Biochemist: Which surface does this nanobody cover on its target, a MoaD/ThiS family protein from Pontibacillus? Both chains are numbered sequentially, without antibody numbering.

Target: MVKVLLLAQFQEAAGRESVEMEAGGQTVAHVKSTLKENYNVLDLDHAQVTVNDEYKDMDTELSDGDTVAFIPPQS

Starting nanobody: QVQLQESGGGLVQPGGSLRLSCAASGSTFSIRMMGWYRQVPGKERELVATIFSSGNTYFADSARGRFTISRGNAKNTVYLQMNNLKPEDTAVYYCWSAAYSDRVTFTWGQGTQVTVSS

Predicted complex (target, then binder):
Amino acid sequence: MVKVLLLAQFQEAAGRESVEMEAGGQTVAHVKSTLKENYNVLDLDHAQVTVNDEYKDMDTELSDGDTVAFIPPQS
Amino acid sequence: QVQLQESGGGLVQPGGSLRLSCAASGSTFSIRMMGWYRQVPGKERELVATIFSSGNTYFADSARGRFTISRGNAKNTVYLQMNNLKPEDTAVYYCWSAAYSDRVTFTWGQGTQVTVSS
């Protein structure tokens, strides 16, 4: 299980502060797709992401127990 | 299990500075993020700043360059230094924390009023 934290507008769009999903062995991009499809969080194209509190790219591979956070983009 | 107490709000003139404090107590060992939201009555909360246990930070565009976020020596207290304050910074500022254990738990403070008015 991967824990996914939703901040700011992403939290408001999903109606919850966090979700858990089966994403071990998948990428952050997979988590993004799941949030769009299953949780109606559609505004993720420019979001920043952290994995275990470190900024990471969308192609980062995840393991069980990882925590992923989606953060508003910075200009 | 985690309790948050904000302080440091008040009335300040435009261009002034304030330093907000947020002290966490209770089961604080699993806190991984702390930060600040603000809310103008009748509007949705706006994320202002976040500090991660790694030391990484995030700032909203409205705050970047004017605000800094830091952690106290005990790491259970977070400070928001707000410089060059503007009337549009007037809001209730809420501290929040996210703790990771068997689940993610968000905790919110009661809020502290910041008023920027001449």
């Amino acid at each position: 299980m991967v824990k996914v934290l939703l901040l700011a507008q992403f939290q408001e769009a999903a109606g919850r502060e966090s979700v858990e999903m089966e994403a071990g062995g998948q990428t952050v991009a997979h988590v993004k797709s799941t949030l769009k499809e299953n949780y109606n969080v559609l505004d993720l194209d420019h979001a920043q992401v952290t994995v275990n509190d470190e900024y990471k790219d969308m192609d980062t591979e995840l393991s069980d127990g990882d925590t992923v956070a989606f953060i508003p983009p910075q200009s | 299990q985690v309790q948050l107490q904000e302080s440091g709000g008040g009335l300040v003139q435009p261009g002034g500075s304030l330093r907000l404090s947020c002290a966490a107590s209770g089961s604080t060992f699993s806190i991984r993020m702390m930060g600040w939201y603000r809310q103008v009555p009748g509007k949705e909360r706006e994320l202002v700043a976040t500090i991660f246990s790694s030391g990484n930070t995030y700032f909203a565009d409205s705050a970047r360059g004017r605000f800094t976020i830091s952690r106290g020596n005990a790491k259970n207290t977070v400070y928001l230094q707000m410089n060059n304050l503007k009337p549009e910074d007037t809001a209730v500022y809420y501290c929040w924390s996210a703790a990771y254990s068997d689940r993610v738990t968000f905790t919110w403070g009661q809020g502290t009023q910041v008023t920027v008015s001449s």

Structural biologist: It covers a largely nonpolar sheet face around the target's Leu5, Leu7 and Ile71, bordered by Lys3, Glu17, the Asp53 to Tyr55 loop and the C-terminal tail. Structures and outcomes here are computed, with each binding change reflecting how a model rates the variant's predicted interface.

Biochemist: What does the substitution R32H do?

Structural biologist: It is predicted to be advantageous, and becomes the running best. In CDR1, the binder's Arg32 forms a salt bridge with the target's Asp53, whereas histidine hydrogen-bonds to it and lies against it. The binder's Tyr100 also gains contact with Asp53, so a shorter side chain may leave it room.

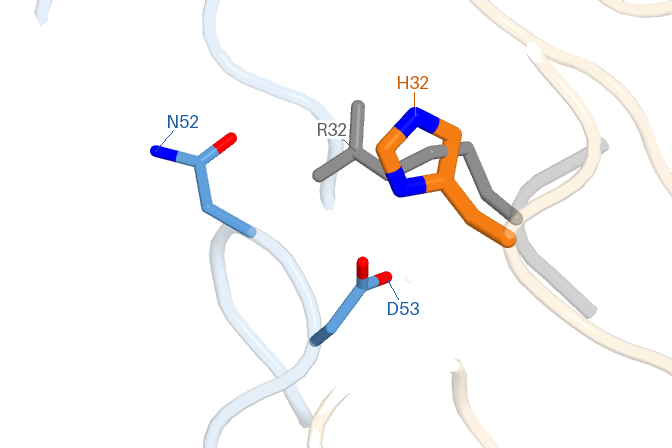
R32H beside target Asn52 and Asp53, with the old side chain gray, the new one orange and target residues blue. Throughout, dashed lines are the polar contacts of just the one model drawn; a bond that most other predictions lack is treated as absent in the text.

Biochemist: And T50V/W96L/R103H on top of that?

Structural biologist: This set is predicted to be advantageous and is carried forward. In CDR3, Arg103 only grazes the target's Lys3 and Glu20, while His103 hydrogen-bonds to Glu20. Removing a positive charge near Lys3 could also help. Neither Val50 nor Leu96 makes lasting target contact, and no substitution can be credited individually.

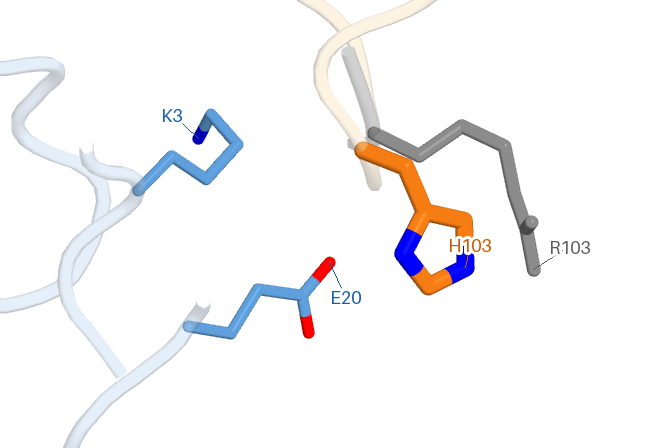
R103H with target Lys3 and Glu20.

Biochemist: How about S53A/N56K/Y100S/F106M?

Structural biologist: The prediction is severely damaging, and the model cannot place the binder reliably. Beforehand, the binder's Ser53, Asn56 and Tyr100 all hydrogen-bond to the target's Asp53, and Phe106 covers Leu5 and Leu7. Losing a hydroxyl, an amide and aromatic rings plausibly undermines both patches.

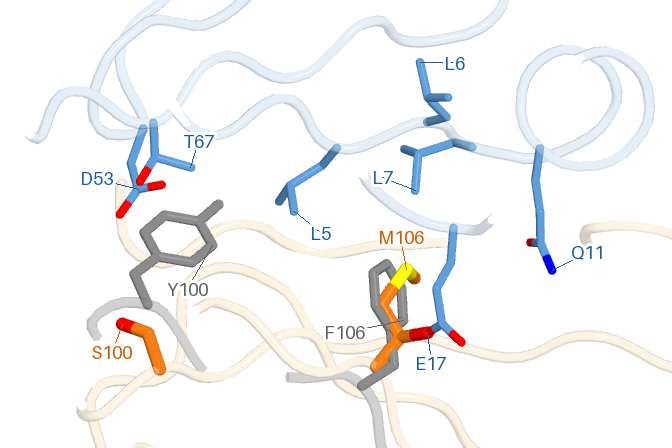
F106M and Y100S near target Leu5, Leu7, Glu17 and Asp53.

Biochemist: What about A98T/Y100K/F106N?

Structural biologist: That is predicted to be highly damaging, with no dependable binding geometry. All these CDR3 positions touch the target's Leu5 in the running best, and polar or charged replacements probably suit that greasy surface poorly.

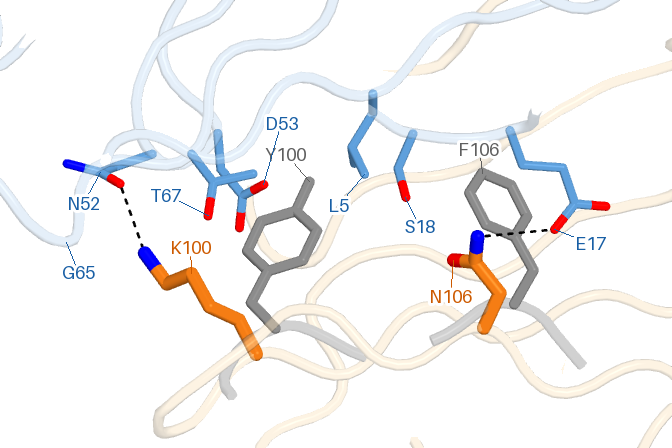
F106N and Y100K near target Leu5, Glu17, Asp53 and Thr67.

Biochemist: And S53A/Y58R/Y100L?

Structural biologist: The model finds it very damaging and leaves the docking uncertain. The substitutions remove hydroxyls that bond to the target's Asp53, along with the Tyr58 ring resting on its Ile71, Pro72 and Gln74. Their separate costs are unknown.

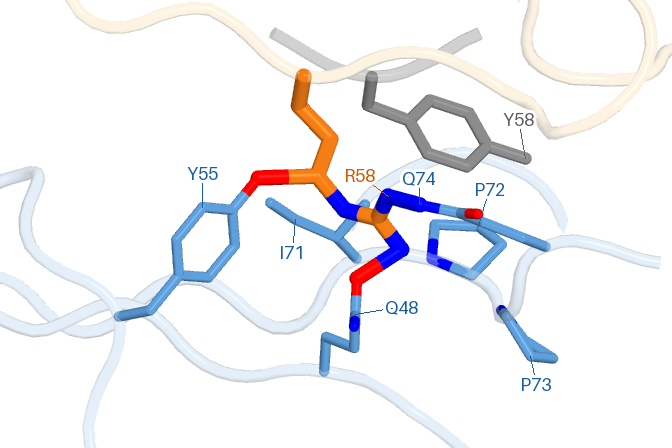
Y58R beside target Ile71, Pro72 and Gln74.

Biochemist: What does F59L do alone?

Structural biologist: It is predicted to be tolerated, with essentially no change, so the running best stays. The binder's Phe59 merely brushes the target's Gln74, and leucine has no lasting contact, suggesting that the ring contributes little.

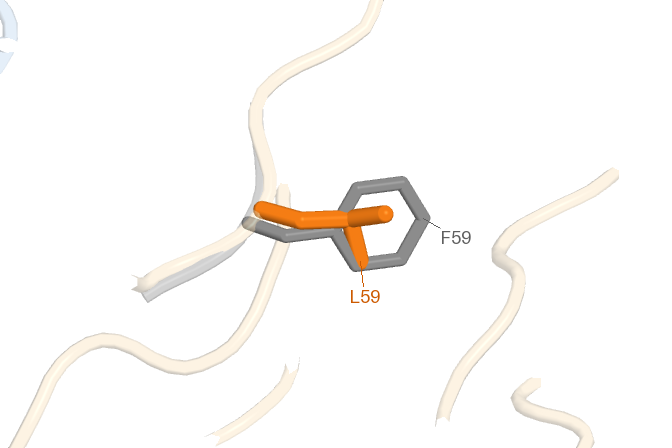
F59L, with no target residue close enough to be drawn.

Biochemist: And S54P?

Structural biologist: This substitution alone is predicted to be severely damaging, leaving no trustworthy placement. In CDR2, Ser54 nestles against the target's Asp53 and hydrogen-bonds to its backbone. Proline has neither a hydroxyl nor a backbone NH, and may also distort the loop.

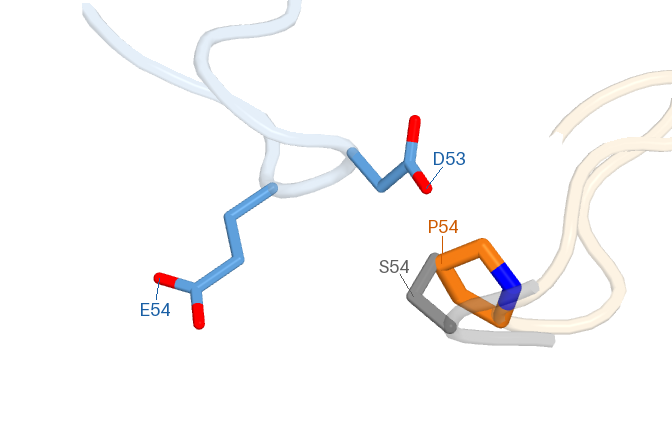
S54P beside target Asp53 and Glu54.

Biochemist: How does H32G/F59L/A99D/S101Y fare?

Structural biologist: It is predicted to be advantageous and becomes the running best. Gly32 gives up histidine's bond to the target's Asp53, while Leu59 and Asp99 make no lasting contact. Tyr101 keeps serine's backbone hydrogen bond to the target's Lys3, and the binder's Tyr100 gains one there. CDR3 may sit better along that strand, though no single substitution can claim the gain.

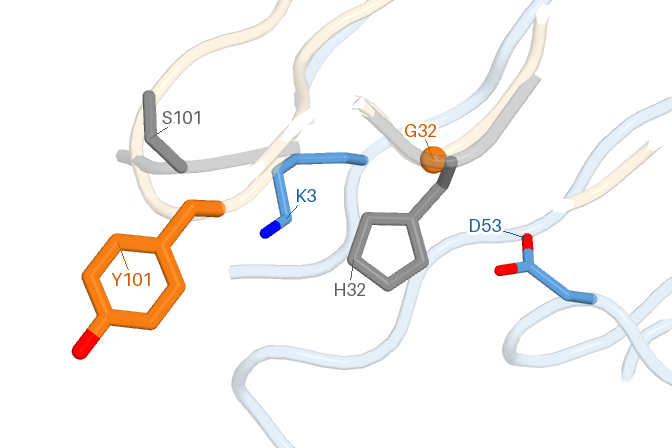
H32G and S101Y with target Lys3 and Asp53.

Biochemist: What about Y100I/H103Q/F106Y?

Structural biologist: The predicted effect is strongly damaging. Ile100 still touches the target's Lys3 and Thr67 but loses Leu5 and Asp53. Gln103 scarcely reaches Glu20, which histidine bonds to. Tyr106 gains a hydrogen bond to the Glu17 backbone but leaves Leu7, apparently too little to offset the losses.

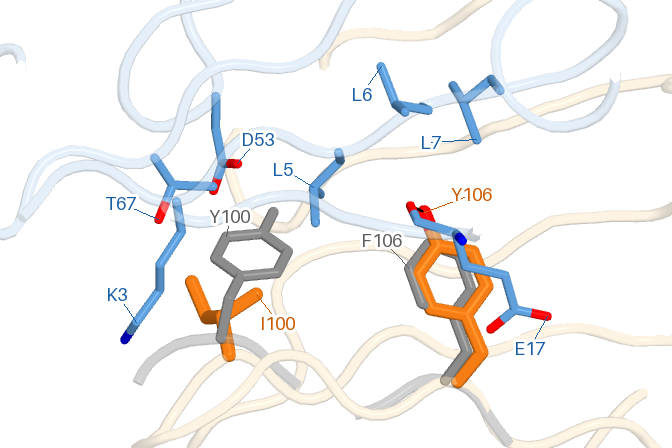
Y100I and F106Y near target Lys3, Leu5, Leu7, Glu17 and Asp53.

Biochemist: And just Y100F?

Structural biologist: It is predicted to be highly damaging. The ring still lies on the target's Leu5 and Thr67, but its contact with Asp53, hydrogen bond included, disappears. The binder's Tyr101 also loses its backbone bond to Lys3. Since only a hydroxyl is removed, that group likely anchors CDR3.

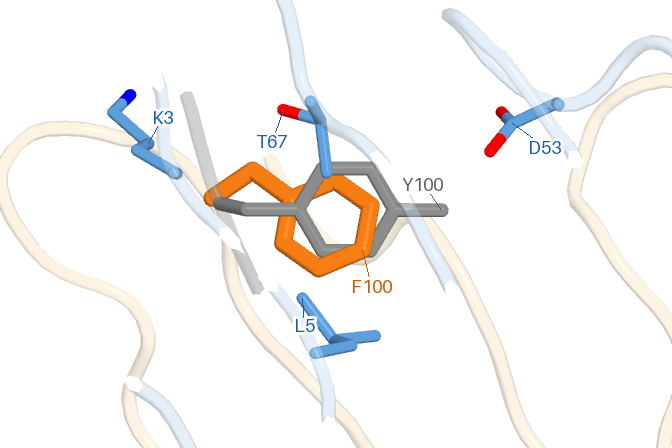
Y100F with target Lys3, Leu5, Asp53 and Thr67.

Biochemist: What happens with G32K/V50I/T57S/Y58R?

Structural biologist: It comes out as strongly damaging in the prediction, despite new contacts. Lys32 forms a salt bridge with the target's Asp53, Ile50 reaches Ile71, and Ser57 keeps the backbone bond to Tyr55. Arg58 swaps ring stacking on Pro72 for a bond to its backbone. However, the binder's Ser53 releases Asp53, Met33 leaves Leu7 and Phe52 leaves Ala69, suggesting a disturbed fit.

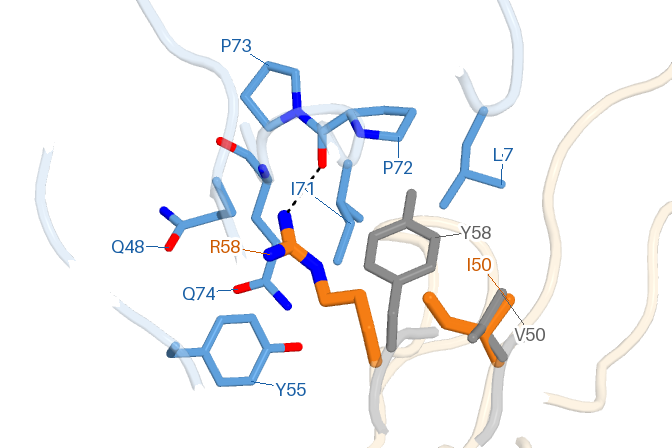
Y58R and V50I near target Leu7, Ile71, Pro72 and Gln74.

Biochemist: And G32L/F52Y/Y101D/H103Q?

Structural biologist: That set is predicted to be very damaging, with no settled docking. The binder's Phe52 sits among the target's Thr50, Asp53, Ala69 and Ile71, where an added hydroxyl may not fit. The histidine that bonds to Glu20 also goes, so the cause is unresolved.

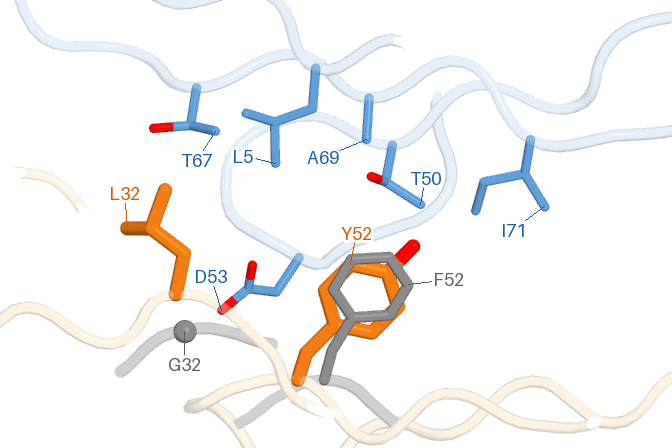
F52Y and G32L near target Thr50, Asp53, Ala69 and Ile71.

Biochemist: What if G32R/V50T/L96W restores those starting residues?

Structural biologist: A strongly damaging result is predicted. Arg32 regains its salt bridge to the target's Asp53, Trp96 meets Leu7, and Thr50, like valine, only skims Leu7. But the binder's Tyr100 loses its hydrogen bond to Asp53, as in Y100F. Arginine may compete for that carboxylate, although this trial doesn't isolate it.

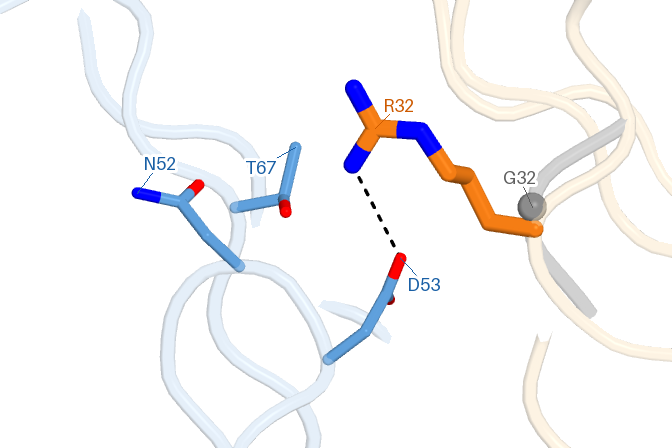
G32R with target Asn52, Asp53 and Thr67.

Biochemist: How does F106H fare?

Structural biologist: It is predicted to be damaging, though more moderately. Histidine gains a hydrogen bond to the target's Glu17 but loses phenylalanine's contact with Leu7, and the binder's Tyr101 lets go of Lys3. Nonpolar coverage seems worth more here than a polar bond.

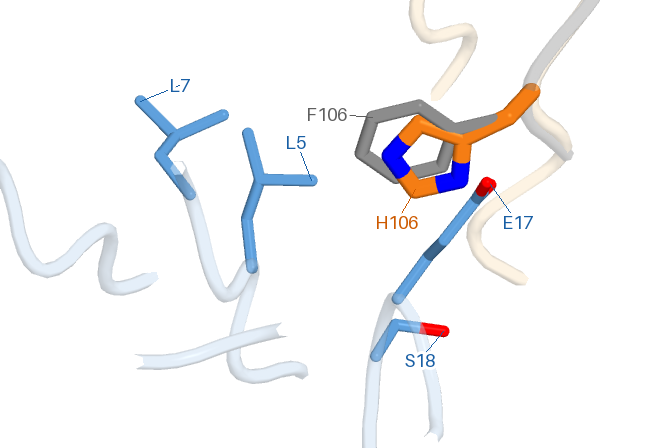
F106H with target Leu5, Leu7, Glu17 and Ser18.

Biochemist: And M33S/N56R/Y100W/F106R?

Structural biologist: The model rates it severely damaging and offers no reliable arrangement. The binder's Met33 and Phe106, which cover the target's Leu7, both turn polar, while Asn56 and Tyr100, which bond to Asp53, grow bulkier. Any of these could contribute.

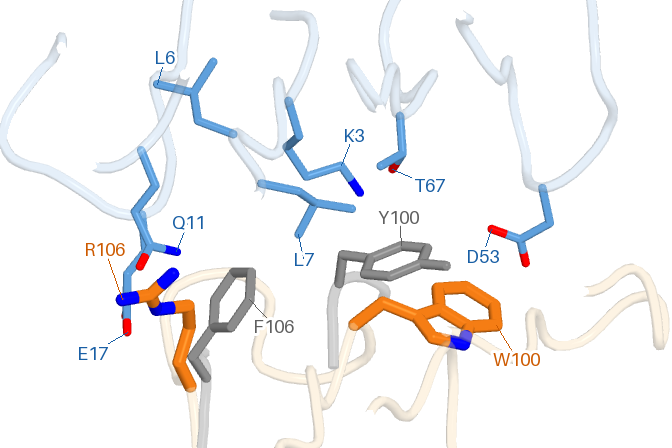
Y100W and F106R, laid onto the earlier design's pose, near target Lys3, Leu7, Glu17 and Asp53.

Biochemist: What about G32R/N56G/L59F/Y101R?

Structural biologist: This is predicted to be highly damaging. Arg32 again pairs with the target's Asp53, Phe59 brushes Gln74, and Arg101 keeps the backbone bond to Lys3. Gly56 forfeits asparagine's hydrogen bonds to Asp53 and Glu54 and its contact with Tyr55, a plausible major cost.

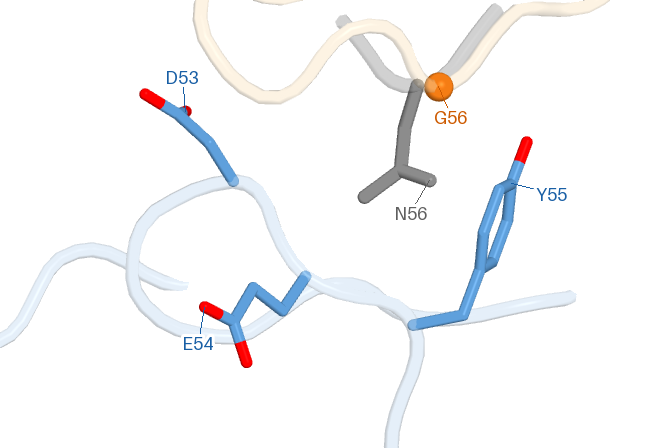
N56G beside target Asp53, Glu54 and Tyr55.

Biochemist: And M33R/Y101S/H103R?

Structural biologist: The prediction is very damaging, with the binder's position uncertain. Ser101 and Arg103 both occur in earlier designs that dock, so suspicion falls on Arg33, which puts a charge where methionine touches the target's Leu7. That remains an inference.

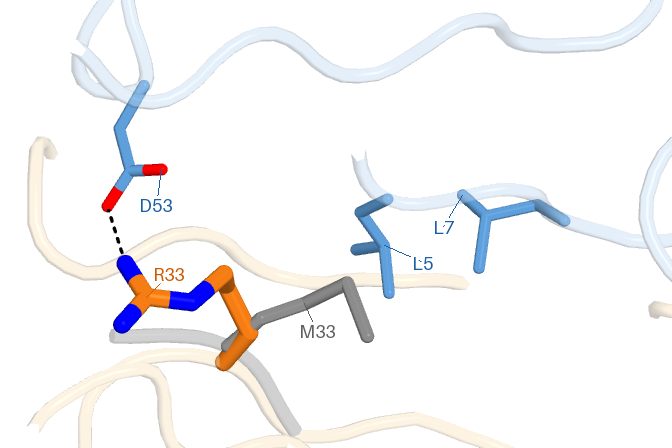
M33R near target Leu5, Leu7 and Asp53.

Biochemist: What does N56Y/Y58S/F106N do?

Structural biologist: It is predicted to be severely damaging, and no convincing complex emerges. It removes the amide that bonds to the target's Asp53 and Glu54, plus the rings covering Ile71 and Leu7, probably weakening separate anchors at once.

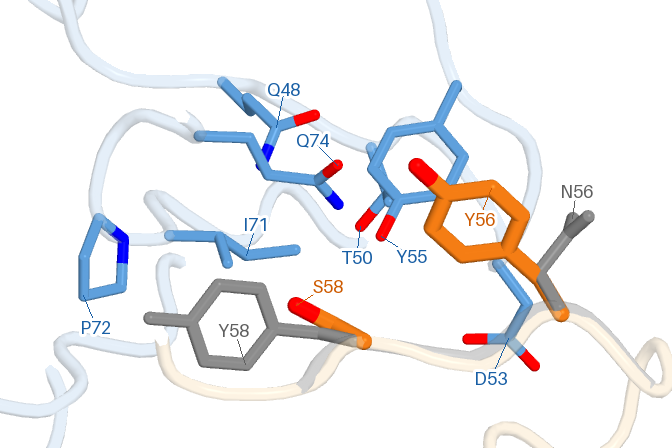
N56Y and Y58S, laid onto the earlier design's pose, near target Asp53, Tyr55, Ile71 and Pro72.

Biochemist: Which design is best overall?

Structural biologist: The one carrying R32G/T50V/F59L/W96L/A99D/S101Y/R103H. Its interface is modelled with confidence, and its predicted binding is far better than the starting nanobody's.

Final nanobody: QVQLQESGGGLVQPGGSLRLSCAASGSTFSIGMMGWYRQVPGKERELVAVIFSSGNTYLADSARGRFTISRGNAKNTVYLQMNNLKPEDTAVYYCLSADYYDHVTFTWGQGTQVTVSS

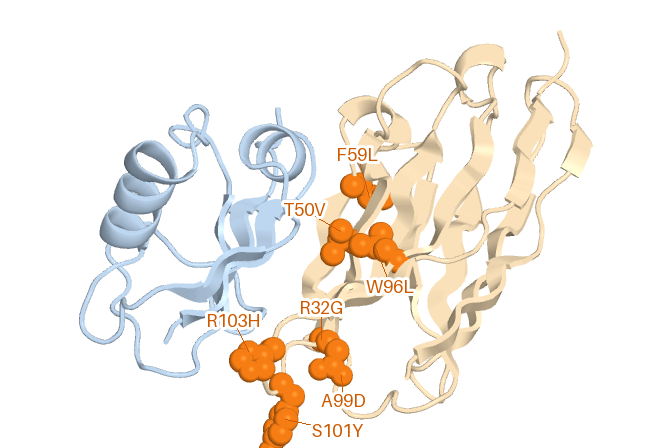
The final complex, with the target pale blue, the binder pale orange and side chains that differ from the start as orange spheres.

Biochemist: So what does this target want from a binder?

Structural biologist: The predictions favor neutral hydrogen-bonding groups around the target's Asp53, supplied by the binder's Ser53, Ser54, Asn56 and Tyr100, with a small residue at 32. They favor nonpolar cover for the sheet, with the binder's Met33 and Phe106 on Leu7, Tyr100 and Val104 on Leu5, and Phe52 and Tyr58 on Ile71. At the edge, the CDR3 backbone bonds to the target's Lys3, and His103 to Glu20.

Single substitutions give the clearest advice: keep the hydroxyl of Tyr100, avoid proline at 54 and prefer phenylalanine to histidine at 106, while 59 accepts leucine. Combined trials argue, less directly, against long positive side chains at 32 and against polar or charged replacements for the residues covering the target's leucines.